# Redesigning a minibinder against restriction endonuclease subunit S

The target is restriction endonuclease subunit S from Thiothrix subterranea.

Target sequence: MSFPLVSIGEFCLTGSGGTPSRKIPEYFDGNIPWVKSGDLRENIVTHVTEFISDEAVKKSSAKIVKEGAILLAMYGATVGRMAILGIEAATNQAVCNIVPDESKAFSKYVYYALLDKVPEFLSNAVGGAQPNISQGIIRETKIPLPPLPEQQRIAAILDKGVTESDAWSNIR

Starting minibinder: MNKFSKSEKDYEKVERFAKIVKSLASSMPSSTFEEIIVKLMRKFFKSSGPSREVKRDFIRKVFFVLLKQAEKKKKK

Modelled complex:
């Protein structure tokens, strides 16, 4: 009847990043782009305001994540914001990176399917303006998983309908 | 008294577009539907006023219609 509902954790690797010690200024004087949750705006991230060094990555929980990863802000002022990583980069601890198995899922499809789930994540958080979304909740979330050709078709239609300059600029 | 807030009027617009999308999905070939849905989405998103949440709600409704269409093709 319906396509199978498959949990994100079943076919995606997930993780979070880290913040190198600010007490060591040399950690922030490098060439590795460092994405913060404020950089996520339902966009493809190709620009960042801060960069970290190789030593910073070695000495912290920051991890380099490949282009194409889905990013989701788990807490902070921008909780629930999403993006796709358009460059190889590290992220801060508030950003969940989600890397689908390419044999099972098209990243842009997973992005739209999770974007649909964000209101549900936020409504389950109790209290205040800044709820927390746990990596566990993300991993347990089930999305319908059609064959790859249908995933690509659905994502392409949505992309064409939501032009970068028109759809999201009207929000700003 | 204002009968509807701006956000309520925007959601009504989403419901109207979603109804049109659903009707078209059942009445035409897949390729023709895809061209029309892209044009309808662009027209809706070019209109001033809808918030990020309203636009996300419309994306969600189109996503569901596209999934249902894909399910019909699989069962054939």
């Amino acid at each position: 009847m319906s396509f199978p509902l498959v949990s994100i954790g079943e076919f995606c690797l997930t993780g979070s990043g880290g913040t190198p010690s600010r007490k060591i200024p040399e950690y922030f004087d490098g060439n590795i782009p460092w994405v913060k949750s404020g950089d996520l705006r339902e966009n493809i991230v190709t620009h960042v305001t801060e960069f970290i060094s190789d030593e910073a990555v070695k000495k912290s929980s920051a991890k380099i994540v490949k282009e194409g990863a889905i990013l989701l802000a788990m807490y902070g002022a921008t909780v629930g914001r999403m993006a796709i990583l358009g460059i190889e980069a590290a992220t801060n601890q508030a950003v969940c990176n989600i890397v689908p198995d390419e044999s099972k899922a098209f990243s842009k499809y997973v992005y739209y399917a999770l974007l649909d789930k964000v209101p549900e994540f936020l409504s389950n958080a109790v209290g205040g303006a800044q709820p927390n979304i746990s990596q566990g909740i993300i991993r347990e979330t089930k999305i319908p998983l059609p064959p790859l050709p249908e995933q690509q078709r659905i994502a392409a239609i949505l992309d064409k309908g939501v032009t970068e300059s028109d759809a999201w600029s009207n929000i700003r | 008294m204002n009968k509807f807030s701006k956000s309520e009027k925007d959601y009504e617009k989403v419901e109207r577009f979603a109804k049109i999308v659903k009707s078209l999905a059942s009445s035409m070939p897949s390729s023709t539907f895809e061209e029309i849905i892209v044009k309808l989405m662009r027209k809706f998103f070019k209109s001033s006023g809808p918030s990020r949440e309203v636009k996300r709600d419309f994306i969600r409704k189109v996503f569901f219609v596209l999934l249902k269409q894909a399910e019909k093709k699989k069962k054939k």

All structures and binding effects here are computed predictions, not measurements.

Round 1. The binder received Gln69→Asn and Glu71→Asp. Gln69 had hydrogen-bonded to target Arg153, and Glu71 had touched target Ser2 and Phe3. The variant ranked level with its parent, the best design so far, which was kept. The shorter Asn69 lost its bond, while Asp71 bonded to Ser2, perhaps compensating.

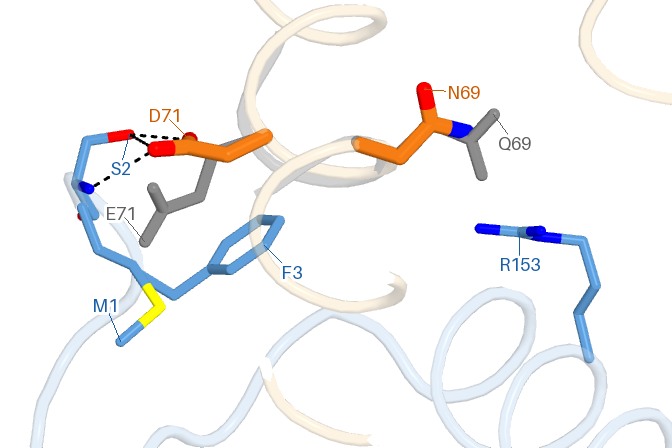
Gln69→Asn and Glu71→Asp near target Ser2, Phe3 and Arg153, with old side chains gray, new ones orange and target residues blue. The close-ups each come from a single predicted structure, whose polar contacts are dashed; the text counts only contacts that most of the models share.

Round 2. Glu34→Asp, Leu67→Ile and Glu71→Thr altered a salt bridge to target Arg153, packing against Pro144, Pro146 and Ile154, and the contact with Ser2 and Phe3, respectively. The ranking hardly moved, and the parent stayed. Asp34 kept the bridge, Ile67 exchanged Pro146 for Tyr109, and Thr71 only grazed the target. Preserving charge and hydrophobicity apparently sufficed.

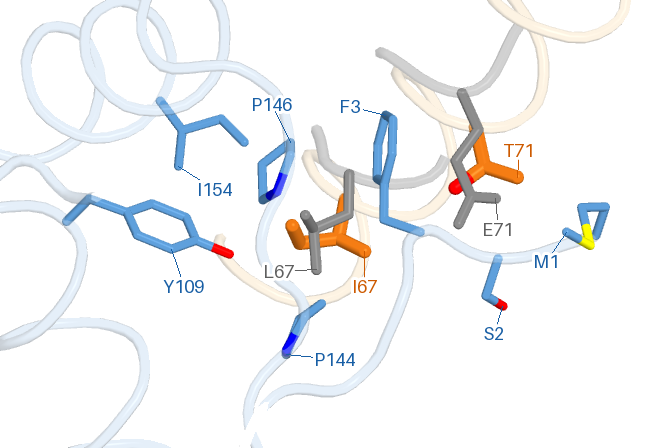
Leu67→Ile and Glu71→Thr beside target Phe3, Tyr109, Pro144 and Ile154.

Round 3. Arg42→Gln and Arg56→Ser removed two positive charges. Binder Arg42 had bonded to the backbone of target Lys160, and Arg56 had paired with target Glu42. No stability change was predicted, so neither was kept. Gln42 preserved the bond and added a backbone bond to Gly161, possibly offsetting the salt bridge Ser56 lost.

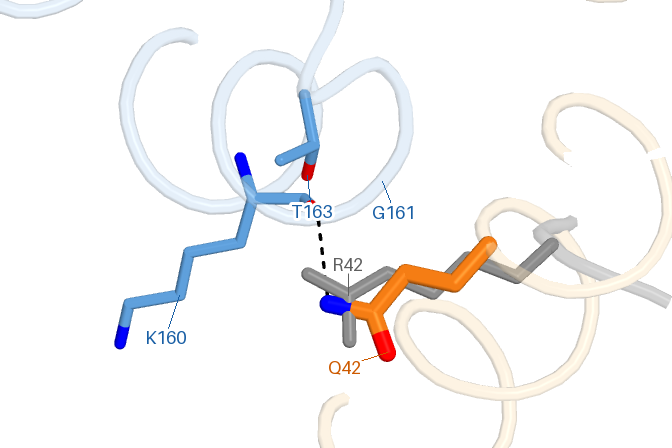
Arg42→Gln beside target Lys160 and Gly161.

Round 4. The substitutions were Glu34→Gln, Arg52→Lys and Phe63→Tyr. Glu34 and Arg52 had formed salt bridges with target Arg153 and Glu42, while Phe63 lay against Tyr109, Ala113, Ile154 and Leu158. The result was a near tie, leaving the parent in place. Both bridges disappeared, but Tyr63 retained the ring's packing and hydrogen-bonded to Tyr109, suggesting room for a hydroxyl.

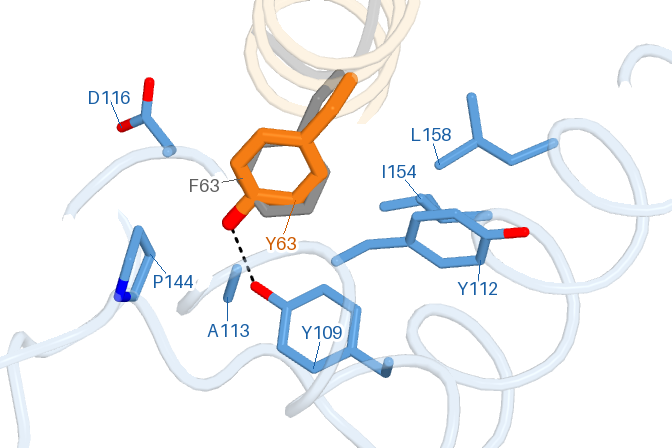
Phe63→Tyr among target Tyr109, Ala113, Ile154 and Leu158.

Round 5. Phe45→Ser and Leu66→Ala accompanied Glu71→Asp. Phe45 had covered target Val162 and Ala167, Leu66 had touched Ile154, Ile157 and Leu158, and Glu71 had met Ser2 and Phe3. The variant ranked lower and was dropped. Ser45 bonded to Trp168 instead, and Ala66 packed against Ile154 alone. Since Asp71 had been tolerated earlier, lost hydrophobic surface was the likelier cause.

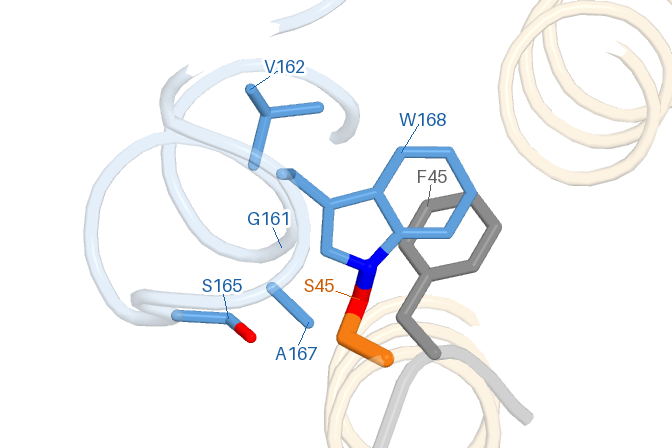
Phe45→Ser near target Val162, Ala167 and Trp168.

Round 6. Arg42→Gln was paired with Lys55→Arg. The old residues had bonded to the backbone at target Lys160 and Ala167, respectively. The pair was predicted to stabilize the complex and was carried forward. Gln42 kept its bond, and Arg55 lay against Ala167 and Trp168. Arginine's flat guanidinium group suits aromatic neighbors, although its contribution was not isolated.

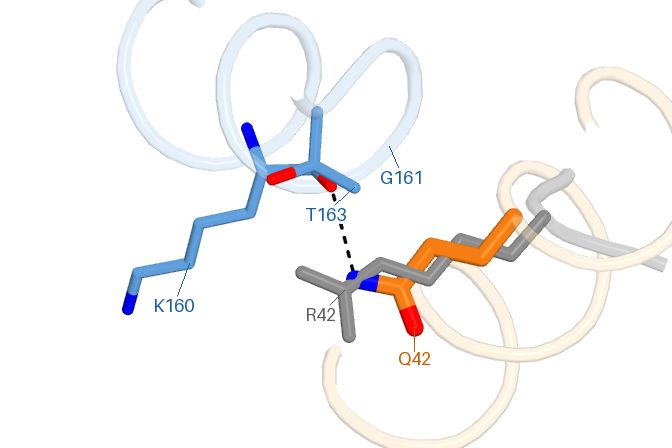
Arg42→Gln next to target Lys160, Gly161 and Thr163.

Round 7. Leu66→Phe and Leu67→Phe enlarged neighboring residues in the binder's third helix. Leu66 had contacted target Ile154, Ile157 and Leu158, and Leu67 had contacted Phe3, Pro144 and Pro146. This design ranked far lower and was discarded. No reliable binding pose emerged, perhaps because rigid rings could not fit where the leucines had.

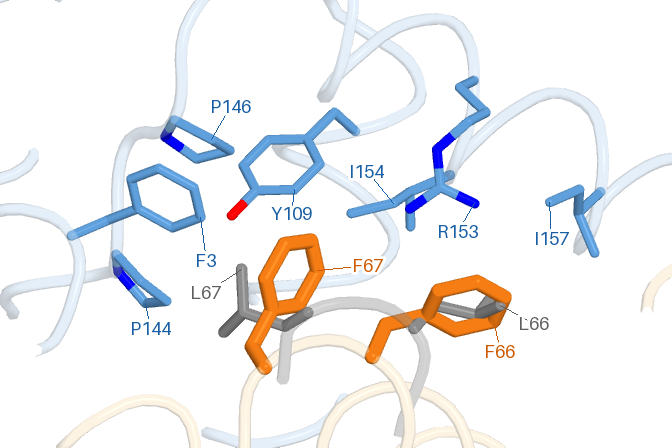
Leu66→Phe and Leu67→Phe, overlaid on the parent's pose, near target Phe3, Pro144, Ile154 and Ile157.

Round 8. Arg56→Glu reversed a charge that had paired with target Glu42, and Phe64→Tyr modified a ring resting on Asp116. Predicted stability was essentially unchanged, and the parent remained. Glu56 touched only Leu115, and Tyr64 made no lasting contact. As in round 3, the salt bridge from position 56 looked dispensable.

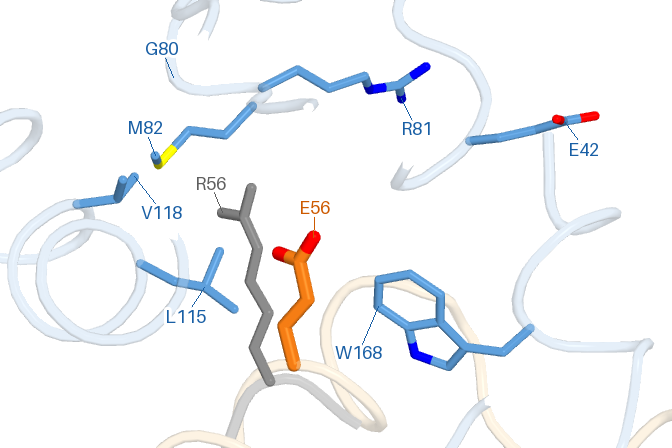
Arg56→Glu near target Glu42, Leu115 and Trp168.

Round 9. Phe4→Lys changed a loop residue with no regular target contact. Arg52→His replaced a side chain that paired with target Glu42 but also approached the like-charged Arg81. The variant ranked higher and became the parent. His52 hydrogen-bonded to Glu42 and touched Trp168 and Ile171, while Lys4 stayed clear. A mostly neutral histidine may have eased repulsion, though Lys4 could have helped indirectly.

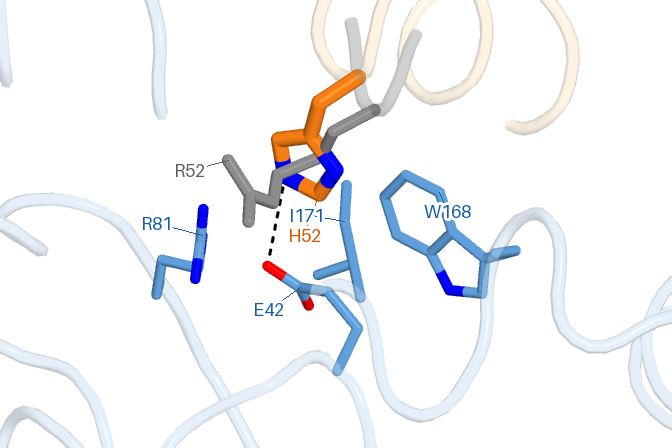
Arg52→His among target Glu42, Arg81, Trp168 and Ile171.

Round 10. Phe63→Asn, Phe64→Leu and Ala70→Ser came together. Phe63 had occupied a patch including target Tyr109, Tyr112, Ala113, Ile154 and Leu158. Phe64 had touched Asp116, and Ala70 had faced Phe3 and Glu150. A large destabilization was predicted, and all three were rejected. Asn63 reached only Leu158, and Leu64 lost contact. Ser70 gained bonds to Glu150 and Arg153, but these probably could not repay the loss of aromatic packing.

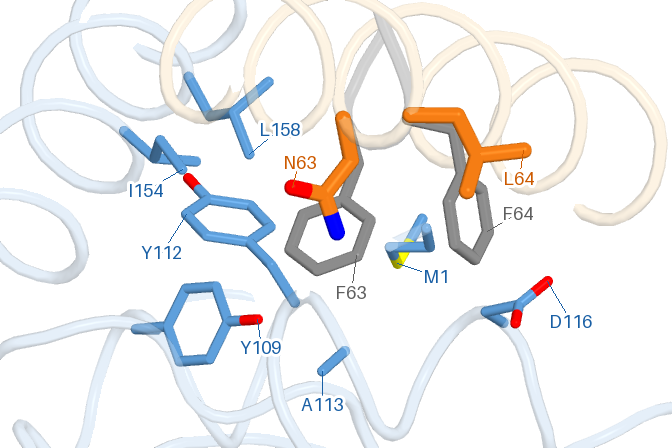
Phe63→Asn and Phe64→Leu near target Tyr109, Tyr112, Asp116 and Leu158.

Round 11. Ile37→Gln and Met41→Ala fell in the binder's second helix, where Ile37 had brushed target Ile157 and Met41 had rested on Leu158 and Gly161. The ranking dropped sharply, so the parent stood. Gln37 still brushed Ile157, but Ala41 lost contact and the pose shifted, separating binder Gln42 and Phe45 from their partners. Methionine's long nonpolar chain may have seated this helix.

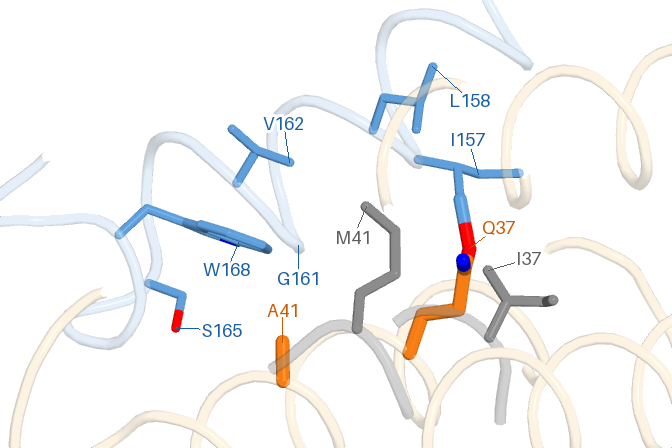
Met41→Ala and Ile37→Gln near target Ile157, Leu158 and Gly161.

Round 12. Leu67→Phe was combined with Ala70→His. Leu67 had touched target Phe3, Pro144 and Pro146, and Ala70 had touched Phe3 and Glu150. Predicted to destabilize the complex greatly, the pair was set aside. Phe67 lost Pro146, while His70 added a bond to Glu150. These modest changes hardly explained the drop, though Phe67 had also featured in round 7, hinting at limited space.

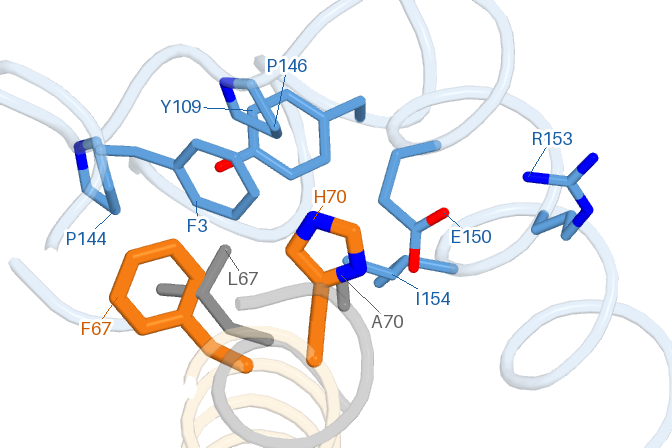
Leu67→Phe and Ala70→His beside target Phe3, Pro144, Pro146 and Glu150.

Round 13. Val38→Ile and Val62→Met lengthened two nonpolar residues. Val38 had packed against target Ile157 and Lys160, and Val62 against Leu158. The design ranked higher, and both were adopted. Ile38 kept the same partners, Met62 only skimmed Leu158, and binder Gln42 gained a backbone bond to Gly161. Isoleucine may have filled its space better, but the contacts gave no clear explanation.

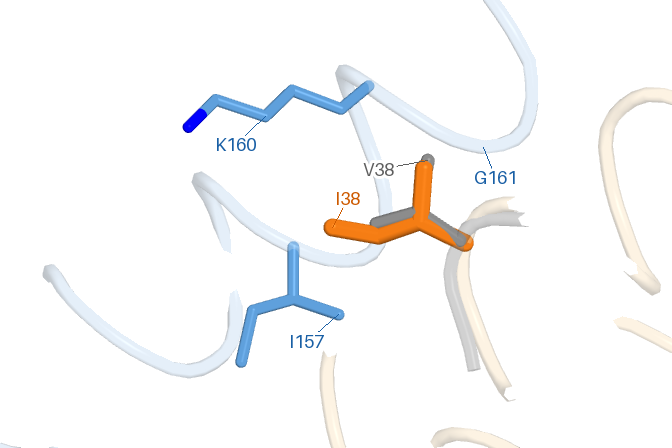
Val38→Ile beside target Ile157, Lys160 and Gly161.

Round 14. The substitutions were Met41→Leu, Leu66→Trp and Gln69→Asn. Met41 and Leu66 had both contacted target Leu158, Leu66 also meeting Ile154 and Ile157, while Gln69 had bonded to Arg153. The variant ranked far below the parent and was abandoned. Its pose could not be modelled with confidence. Asn69 had been tolerated before, making the bulky Trp66 a plausible cause, though Leu41 could not be excluded.

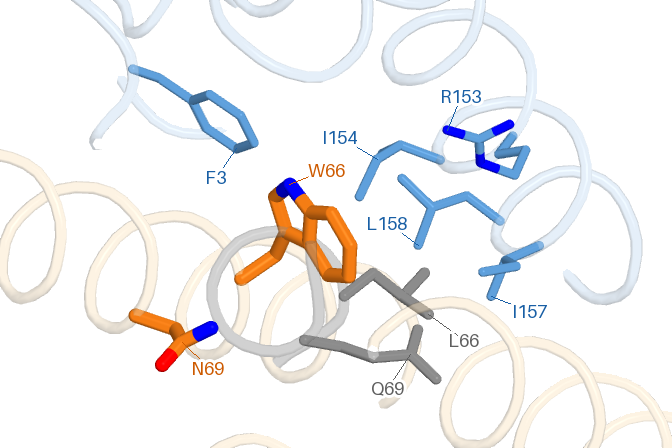
Leu66→Trp and Gln69→Asn near target Arg153, Ile154, Ile157 and Leu158.

Round 15. Gly49→Lys, Arg56→Val and Phe64→Gln changed a noncontacting loop residue and two residues touching target Leu115 and Asp116, respectively. Together they were predicted to stabilize the complex, giving a new parent. Lys49 made no steady contact, Val56 kept Leu115, and Gln64 hydrogen-bonded to Asp116. Binder His52 now bonded to target Arg81. Matching nonpolar with nonpolar and an amide with a carboxylate plausibly helped, though the shares were unknown.

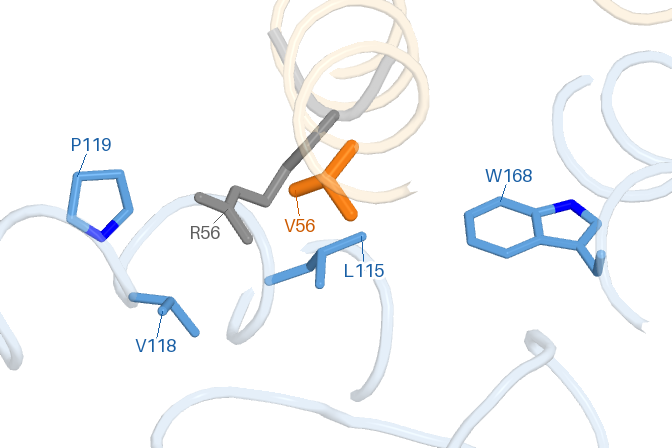
Arg56→Val near target Leu115, Val118 and Pro119.

Round 16. His52→Arg and Gln69→Arg replaced hydrogen-bond partners of target Arg81 and Arg153. The variant ranked alongside the parent and was not adopted. Arg52 regained its bridge to target Glu42 but sat near Arg81, Arg69 lost contact, and binder Arg60 lost its bridge to Asp116. Gains and losses may have cancelled.

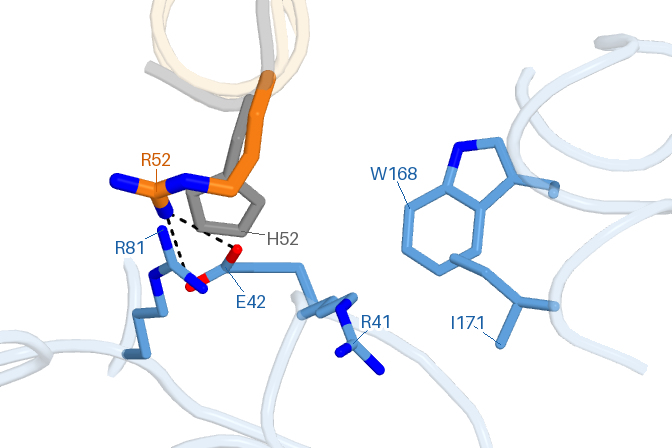
His52→Arg among target Arg41, Glu42 and Arg81.

Round 17. Lys46→Arg altered a residue in faint contact with target Glu164, and His52→Arg removed the histidine bonded to Arg81. No appreciable difference was predicted, and the parent was retained. Arg46 stayed peripheral, while Arg52 again combined attraction to Glu42 with proximity to Arg81. Histidine's advantage, if any, apparently depended on the surrounding sequence.

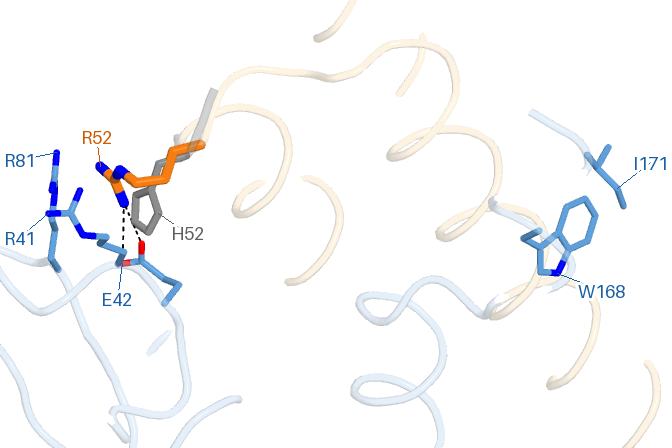
His52→Arg near target Glu42, Arg81 and Trp168.

The best design came from round 15 and ranked far higher than the start, with a confidently predicted interface. It carried Phe4→Lys, Val38→Ile, Arg42→Gln, Gly49→Lys, Arg52→His, Lys55→Arg, Arg56→Val, Val62→Met and Phe64→Gln.

Final minibinder: MNKKSKSEKDYEKVERFAKIVKSLASSMPSSTFEEIIIKLMQKFFKSSKPSHEVRVDFIRKMFQVLLKQAEKKKKK

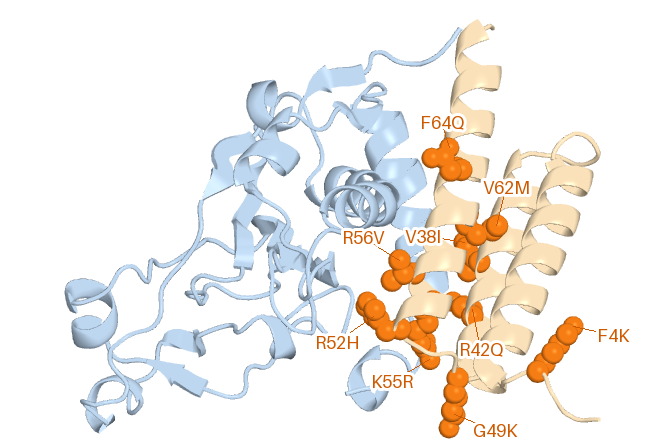
The final complex, with the target pale blue, the binder pale orange and side chains differing from the start as orange spheres.

The predictions favored a well-fitted hydrophobic core against the target helices bearing Tyr109, Tyr112, Ile154, Ile157 and Leu158. On the binder, that meant an aromatic ring at 63, leucine at 66, leucine or isoleucine at 67, methionine at 41 and a small alanine at 70. Ile38, Phe45 and Ile59 extended the nonpolar surface.

Around this core, the favored design placed binder Gln42 against the target's Lys160 and Gly161 backbone, Arg55 against Glu164, Val56 against Leu115, and Arg60 and Gln64 against Asp116. Binder positions 34, 52, 56, 69 and 71 tolerated changes, so their individual polar contacts appeared to matter less. Although substitutions were always tested in combination, the predictions argued against shrinking residues 41, 45, 63 or 66 and against placing bulky rings at 66, 67 or 70.